Variants of a minibinder against a DUF2591 domain-containing protein

The target was a DUF2591 domain-containing protein from Enterobacteriaceae: MKNITAWDGEGLPPVGCECEYETKFDGWKPVRIELIKSEGIAFTWLSNSQAYNGLDCVGVQKAGSFRPIRSEADKKRDAAISAIDAACLLVRDASKTAEAIYDAIAAGDIPGIKIE

The starting minibinder was: SFLEIARELAARLGIPPFVVDIVRRMLDRPPGEVLAEAGPSPRDARNALRLARVLRRIVEIEEARQ

This is the structural model for those sequences.
């Protein structure tokens, strides 16, 4: 078993780390970083997709398209924040923001948060 | 250089050095021609093509920067 190199999401993913790459049409896919050079970032697709398999490479300008694999807790947090943000975008009167968030929770629109 | 990138990738992936020599010959000749002459095992041929794909992408990236 190979040790997974930790990455905090800042800068370039370190060689050996498992992370995600944002594809053009199919969202984030898991990859392992194999080599980083000024010429490009080489990685292995960790998915079993015919479109995303084997060894591949992208330009270093794509460094911002890599992110750490998120924990289940982090995924739930991000989904809730996104839903709260969406509820706030519908608010026309800023003094009503707290009510909009409460109403979204009560409607079941915010994942992982309930009014009991 | 491109060839050094192929050597480093091969070392990390456990690909024997003679496969990198096959990839070197693909830099200025069609891959099918090189593979027919070299006659590698199916596994070694697949690895040569995988490394060659990365080098071709790097060439494309570098040319776009010019």
């Amino acid at each position: 078993m190979k040790n997974i190199t930790a990455w905090d999401g800042e800068g370039l993913p370190p060689v050996g780390c498992e992370c995600e790459y944002e594809t053009k049409f199919d969202g984030w896919k898991p990859v392992r970083i194999e080599l980083i050079k000024s010429e490009g970032i080489a990685f292995t697709w960790l998915s079993n997709s015919q479109a995303y398999n084997g060894l591949d490479c992208v330009g270093v300008q794509k460094a911002g398209s890599f992110r750490p694999i998120r924990s289940e807790a982090d995924k739930k947090r991000d989904a809730a924040i996104s839903a709260i943000d969406a509820a706030c975008l519908l608010v026309r009167d800023a003094s009503k923001t707290a009510e909009a968030i409460y109403d979204a929770i009560a409607a079941g629109d915010i994942p992982g948060i309930k009014i009991e | 250089s491109f060839l050094e990138i192929a050597r480093e990738l091969a070392a990390r992936l456990g690909i024997p050095p003679f496969v990198v020599d096959i990839v070197r010959r693909m830099l200025d000749r069609p891959p099918g021609e090189v593979l027919a002459e070299a006659g590698p095992s199916p596994r070694d041929a697949r690895n040569a093509l995988r490394l060659a794909r990365v080098l071709r992408r790097i060439v494309e990236i570098e040319e776009a920067r010019q």

Nothing here was measured; every structure and every effect on binding is a computed prediction.

The first trial made L51Y in the binder's fourth helix, where Leu51 only grazed target Leu55. The resulting variant was predicted to bind more loosely than the starting design, which remained the incumbent. It could not be placed reliably on the target, so the contacts offered no explanation.

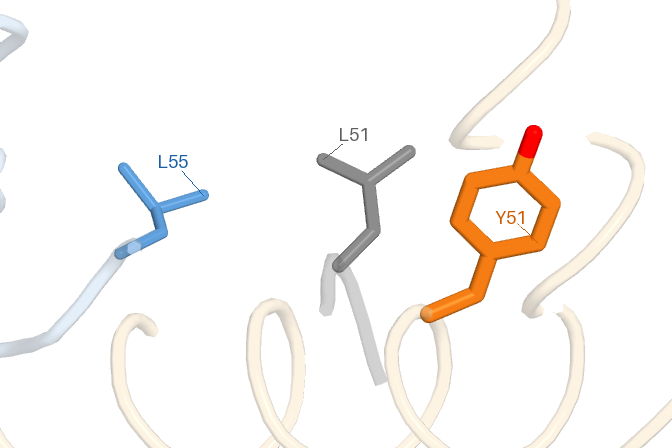
L51Y overlaid on the earlier pose near target Leu55, with the old side chain gray, the new one orange and target residues blue. Each close-up shows one of several predicted models, with close polar atoms joined by dashes; some don't hold up in repeat predictions, and the text doesn't count them.

Trial 2 made I58L in the same helix, where Ile58 lay against target Glu39 and Cys57. Predicted binding improved, and the variant became the incumbent. Leu58 rested on target Gly40 and Cys57, while binder Phe2 picked up target Glu39. Moving the side chain's branch outward may have eased the fit.

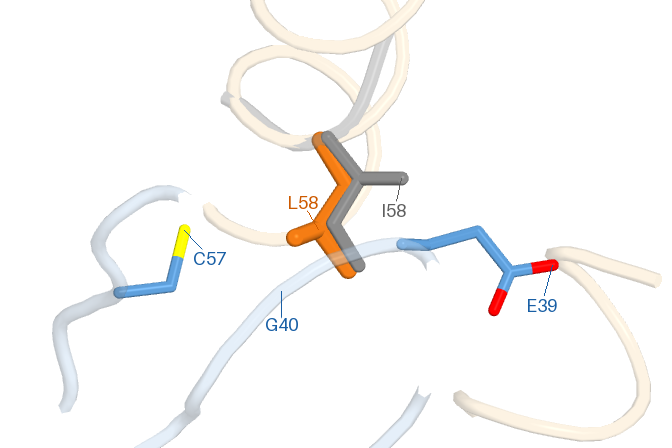
I58L with target Glu39, Gly40 and Cys57.

Trial 3 made R12H in the first helix. Arg12 touched target Val15 and held target Glu34 by a salt bridge and a hydrogen bond to its backbone, close to target Arg32. There was reason to expect much stronger binding, and the edit was kept. His12 hydrogen-bonded to both the backbone and side chain of Glu34. Binder Leu9 and Arg50 also reached target Leu55, and binder Arg53 bonded to the backbone of target Asn53. A shorter, largely neutral residue probably kept the anchor while relieving charge repulsion.

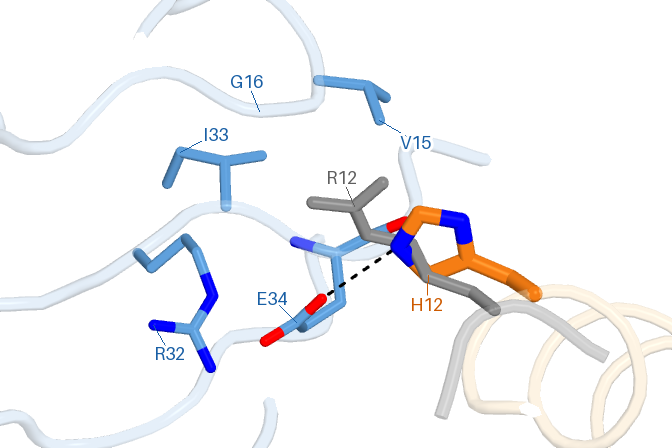
R12H with target Val15, Arg32 and Glu34.

Trial 4 made I61A, late in the fourth helix, where Ile61 covered target Cys57, Val58 and Gly59. Taken alone, this variant was predicted to bind less tightly than the incumbent and was set aside. Ala61 merely brushed target Gly59 and Gln61, apparently giving up packing with nothing in return.

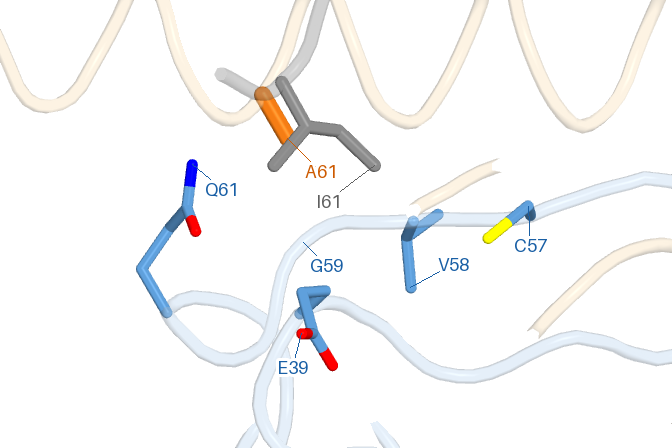
I61A with target Cys57, Val58, Gly59 and Gln61.

Trial 5 combined E8A and R53T. Binder Glu8 touched target Leu35 and paired with Lys37; binder Arg53 formed a salt bridge with target Asp56 and bonded to the target backbone at Asn53 and Leu55. With these edits, the modelled hold loosened greatly, and neither was kept. No dependable pose emerged. Losing salt bridges from both helices was a plausible cause, though neither edit was tested alone.

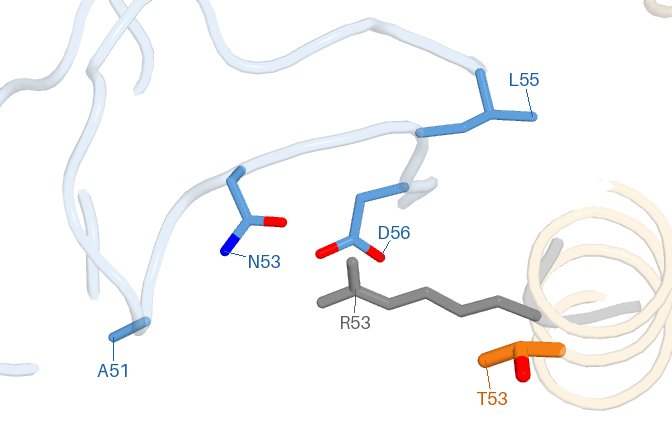
R53T with target Asn53, Leu55 and Asp56.

Trial 6 paired R53K with V54L, changing that same arginine and the neighboring valine, which sat on target Leu55, Asp56 and Cys57. Put simply, the pair was predicted to make the binder stick far less tightly, and the incumbent stayed. Lys53 scarcely reached target Asn53 and Leu55, while Leu54 retained only Asp56 and Cys57. Binder Leu9 lost target Ala42, and binder Arg57 lost target Cys57. Lysine may have been unable to reproduce arginine's bonding geometry, or leucine may have displaced the helix.

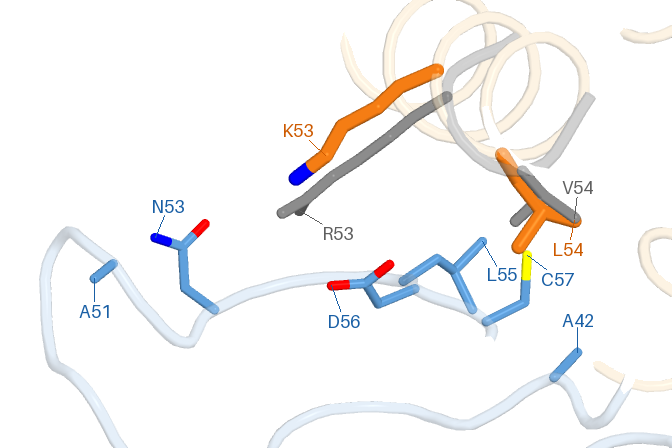
R53K and V54L with target Asn53, Leu55, Asp56 and Cys57.

Trial 7 made V20R in the second helix, where Val20 had no consistent target contact. The result was a much looser predicted binder than the incumbent, and it was dropped. Its placement was uncertain and the contacts gave no reason, although arginine might have disturbed the binder's own fold.

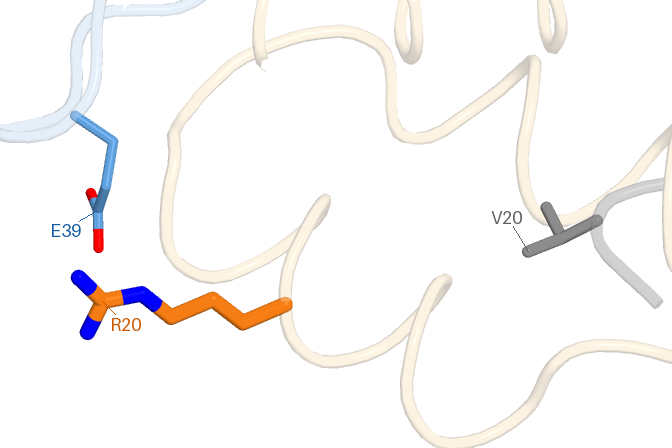
V20R overlaid on the earlier pose, with target Glu39.

Trial 8 combined E8W and L9K in the first helix. Glu8 paired with target Lys37, and Leu9 nestled against target Leu35, Ala42 and Leu55. Computed binding worsened sharply, and both edits were discarded. There was no reliable pose to inspect, but removing a salt bridge and putting charge on a nonpolar patch could each have contributed.

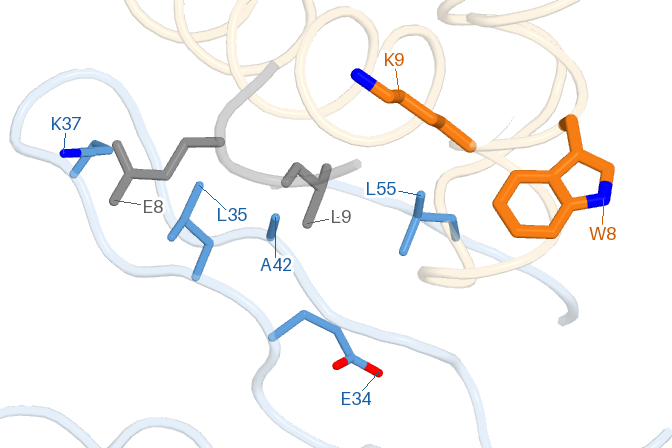
E8W and L9K overlaid on the earlier pose, with target Leu35, Lys37, Ala42 and Leu55.

Trial 9 made R50M in the fourth helix, where Arg50 leaned on target Leu55. Binding was expected to be about as strong as before, and the incumbent stood. Met50 touched target Gly54 and Leu55, while binder Leu9 lost its contact with Leu55. The arginine's aliphatic stem seemed to matter more than its charge.

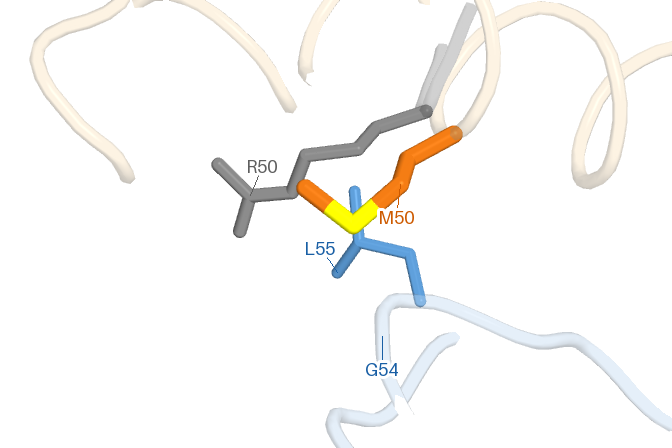
R50M with target Gly54 and Leu55.

Trial 10 made L13R in the first helix, where Leu13 contacted target Glu34 and Leu55. On its own, the edit gave a variant predicted to bind far less tightly, and it was not kept. No clear bound arrangement emerged. Even with Glu34 nearby, a long charged side chain was probably a poor substitute for leucine's nonpolar packing.

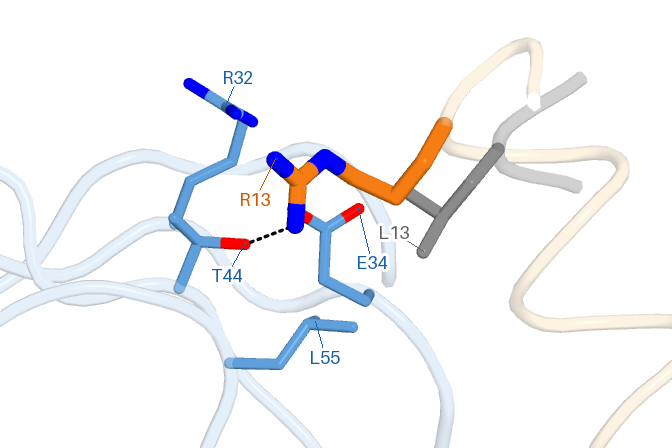
L13R with target Arg32, Glu34, Thr44 and Leu55.

Trial 11 made L9K alone, replacing the leucine that met target Leu35, Ala42 and Leu55. With this edit, the predicted hold loosened greatly, leaving the incumbent in place. The pose was again unresolved. Lysine was thus damaging without E8W, presumably because burying its charge among nonpolar residues was costly.

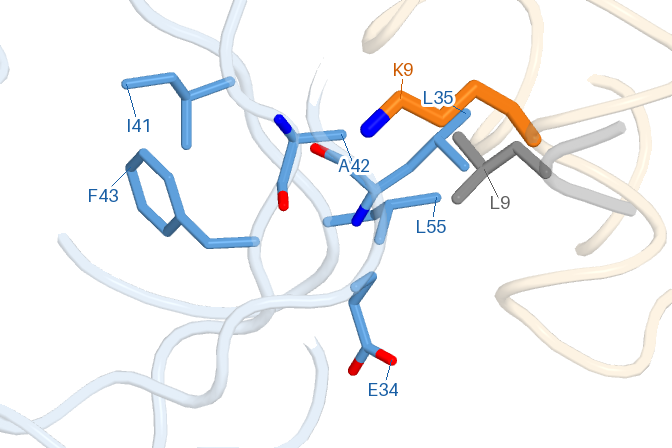
L9K overlaid on the earlier pose, with target Leu35, Ala42 and Leu55.

Trial 12 made L9I against the same nonpolar patch. In short, the binder was predicted to stick far less tightly, and Leu9 was retained. The variant had no trustworthy pose. Since isoleucine matches leucine in size and is similarly hydrophobic, the site appeared sensitive to shape as well.

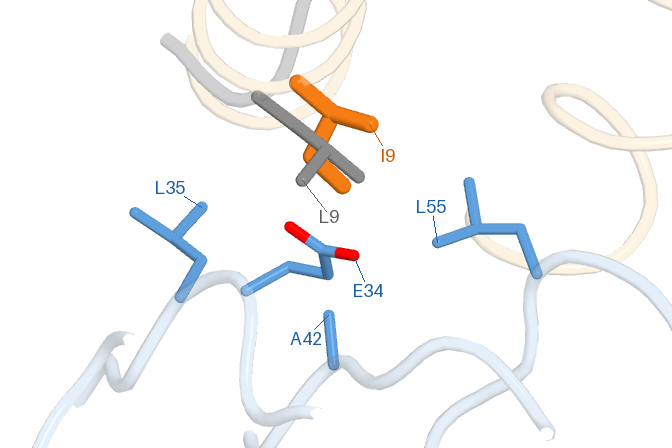
L9I with target Leu35, Ala42 and Leu55.

Trial 13 combined L13P and R53Q. Binder Leu13 lay on target Glu34 and Leu55, and binder Arg53 held target Asp56 and the nearby backbone. The resulting binder was computed to be much looser than the incumbent and was rejected. It could not be positioned with confidence. Proline may have distorted the first helix, and glutamine could not supply the salt bridge, but their effects were inseparable.

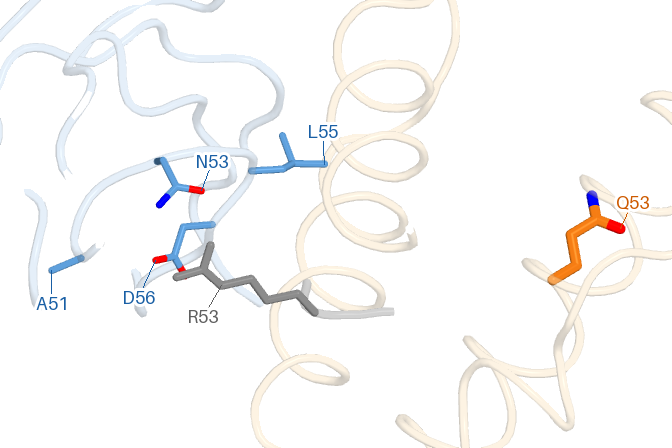
R53Q overlaid on the earlier pose, with target Asn53, Leu55 and Asp56.

Trial 14 paired H12Y with R50L. Binder His12 hydrogen-bonded to target Glu34, and binder Arg50 touched target Leu55. Predicted binding worsened greatly, so the incumbent remained. Tyr12 lay against target Val15 and Glu34 without hydrogen bonds, Leu50 met target Gly54 and Leu55, and binder Arg53 lost its salt bridge to target Asp56. Because methionine had been tolerated at position 50, tyrosine was the likelier cause, though this was not isolated.

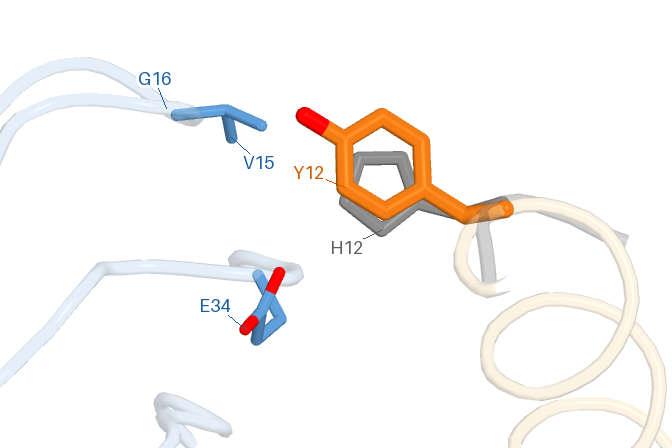
H12Y with target Val15, Gly16 and Glu34.

Trial 15 made H12L, again replacing the histidine bonded to target Glu34. There was reason to expect far weaker binding, and histidine stayed. No convincing pose was found. Leucine's side chain cannot form hydrogen bonds, which supported the idea that this position needed a polar link to the target strand.

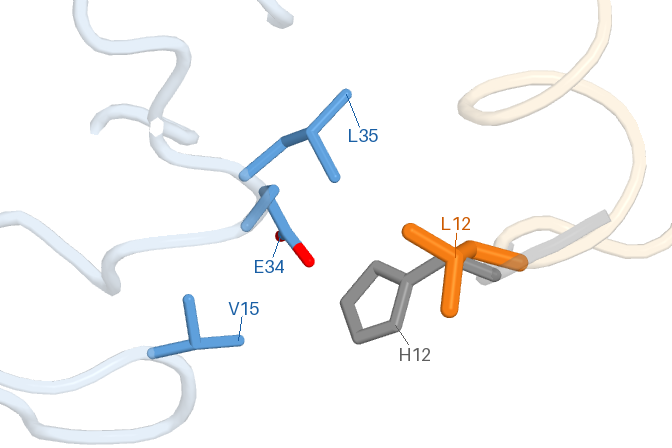
H12L with target Val15, Glu34 and Leu35.

Trial 16 combined I5F and V23A. Ile5, in the first helix, touched target Lys37 and Glu39; Val23, in the second, made no persistent target contact. This variant was predicted to bind more tightly and became the incumbent with both edits. Phe5 spread across target Leu35, Lys37, Glu39, Gly40, Ala42 and Cys57. The backbone of binder Ser1 bonded to target Glu39, and binder Glu8 and Arg53 added packing against target Lys37 and Asp56, respectively. The ring's broader coverage was the likely benefit, since Ala23 still had no regular contact, but an indirect contribution remained possible.

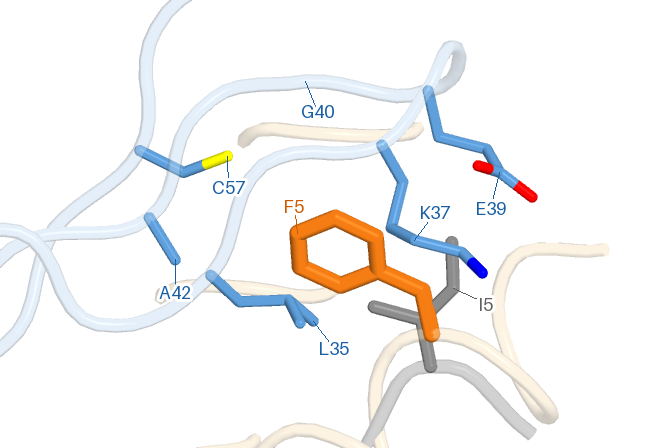
I5F with target Leu35, Lys37, Glu39, Gly40, Ala42 and Cys57.

Trial 17 made I61D, replacing the isoleucine over target Cys57, Val58 and Gly59. With this edit, the modelled hold was essentially unchanged, and isoleucine was retained. Asp61 hydrogen-bonded to target Gln61, while binder Leu13 lost touch with target Glu34. The new bond may have offset the lost packing, as alanine could not.

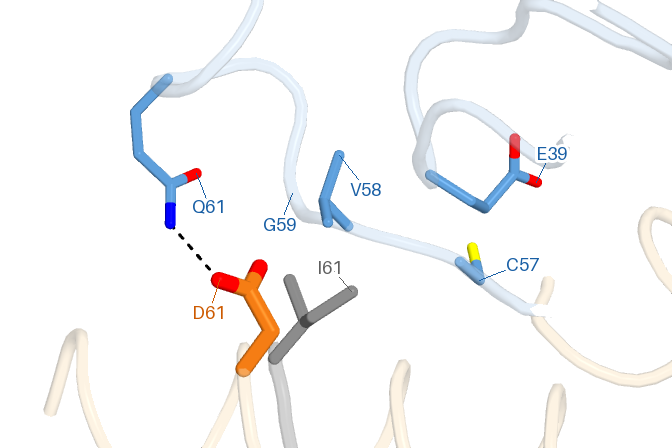
I61D with target Cys57, Val58, Gly59 and Gln61.

Trial 18 combined F5Y and V54I. Binder Phe5 covered the patch around target Gly40, and binder Val54 sat on target Leu55, Asp56 and Cys57. Put simply, the binder was predicted to stick much as before, and neither edit was adopted. Tyr5 bonded to the target backbone at Gly40 and Ala42, but both new residues lost target Cys57. The binder also lost Ser1's hydrogen bond and the packing of Glu8 on target Lys37 and Leu9 on target Leu55. Gains and losses may have cancelled.

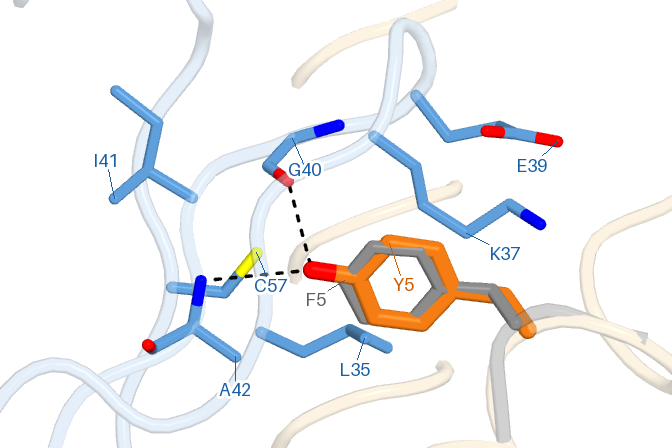
F5Y with target Leu35, Lys37, Gly40, Ala42 and Cys57.

Trial 19 made H12N, where histidine bonded to both the backbone and side chain of target Glu34. The resulting binder was predicted to be about as tight as the incumbent, which stayed. Asn12 kept only the backbone bond, and binder Leu9 gained contact with Glu34. A compact polar residue reaching that backbone seemed sufficient.

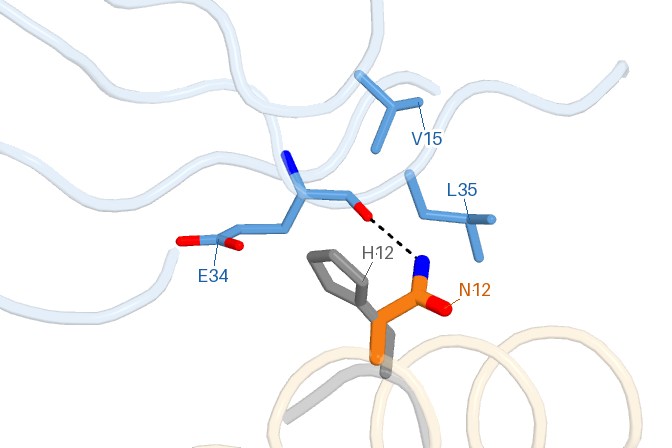
H12N with target Val15, Glu34 and Leu35.

The best design carried I5F, R12H, V23A and I58L, had a confidently modelled interface, and was predicted to bind far more tightly than the start: SFLEFARELAAHLGIPPFVVDIARRMLDRPPGEVLAEAGPSPRDARNALRLARVLRRLVEIEEARQ

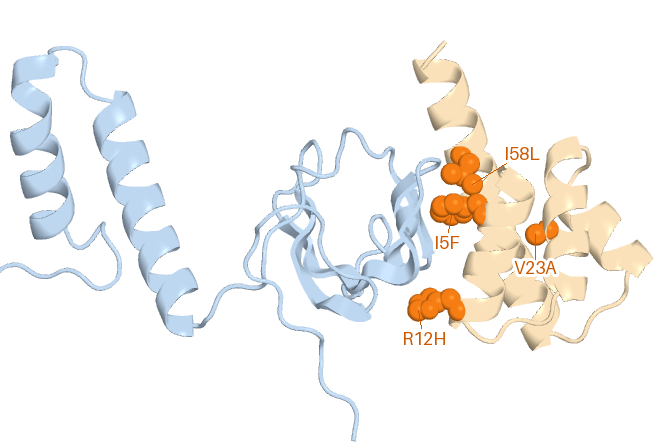
The final complex, with the target pale blue, the binder pale orange and side chains changed from the start as orange spheres.

The predictions favored two binder helices laid over the target's nonpolar strand residues Leu35, Ala42, Leu55 and Cys57, with polar anchors around them. On the first helix, that meant an aromatic ring at position 5 (seen only alongside V23A), leucines at 9 and 13, and histidine or asparagine at 12 to bond to the backbone of target Glu34. Binder Glu8 supplied a partner for target Lys37.

On the fourth helix, they favored leucine at 58 and retaining Arg53, which joined binder Arg57 in pairing with target Asp56, though Arg53 was never edited alone. Valine suited position 54, with isoleucine tolerated alongside F5Y. Position 50 accepted arginine or methionine, and 61 accepted either isoleucine's packing or aspartate's hydrogen bond.

The predictions argued against positive charge at binder positions 9, 12 and 13, isoleucine at 9, leucine at 12 and alanine at 61. They also disfavored arginine at 20 and tyrosine at 51, even though the original residues there made little or no steady contact with the target.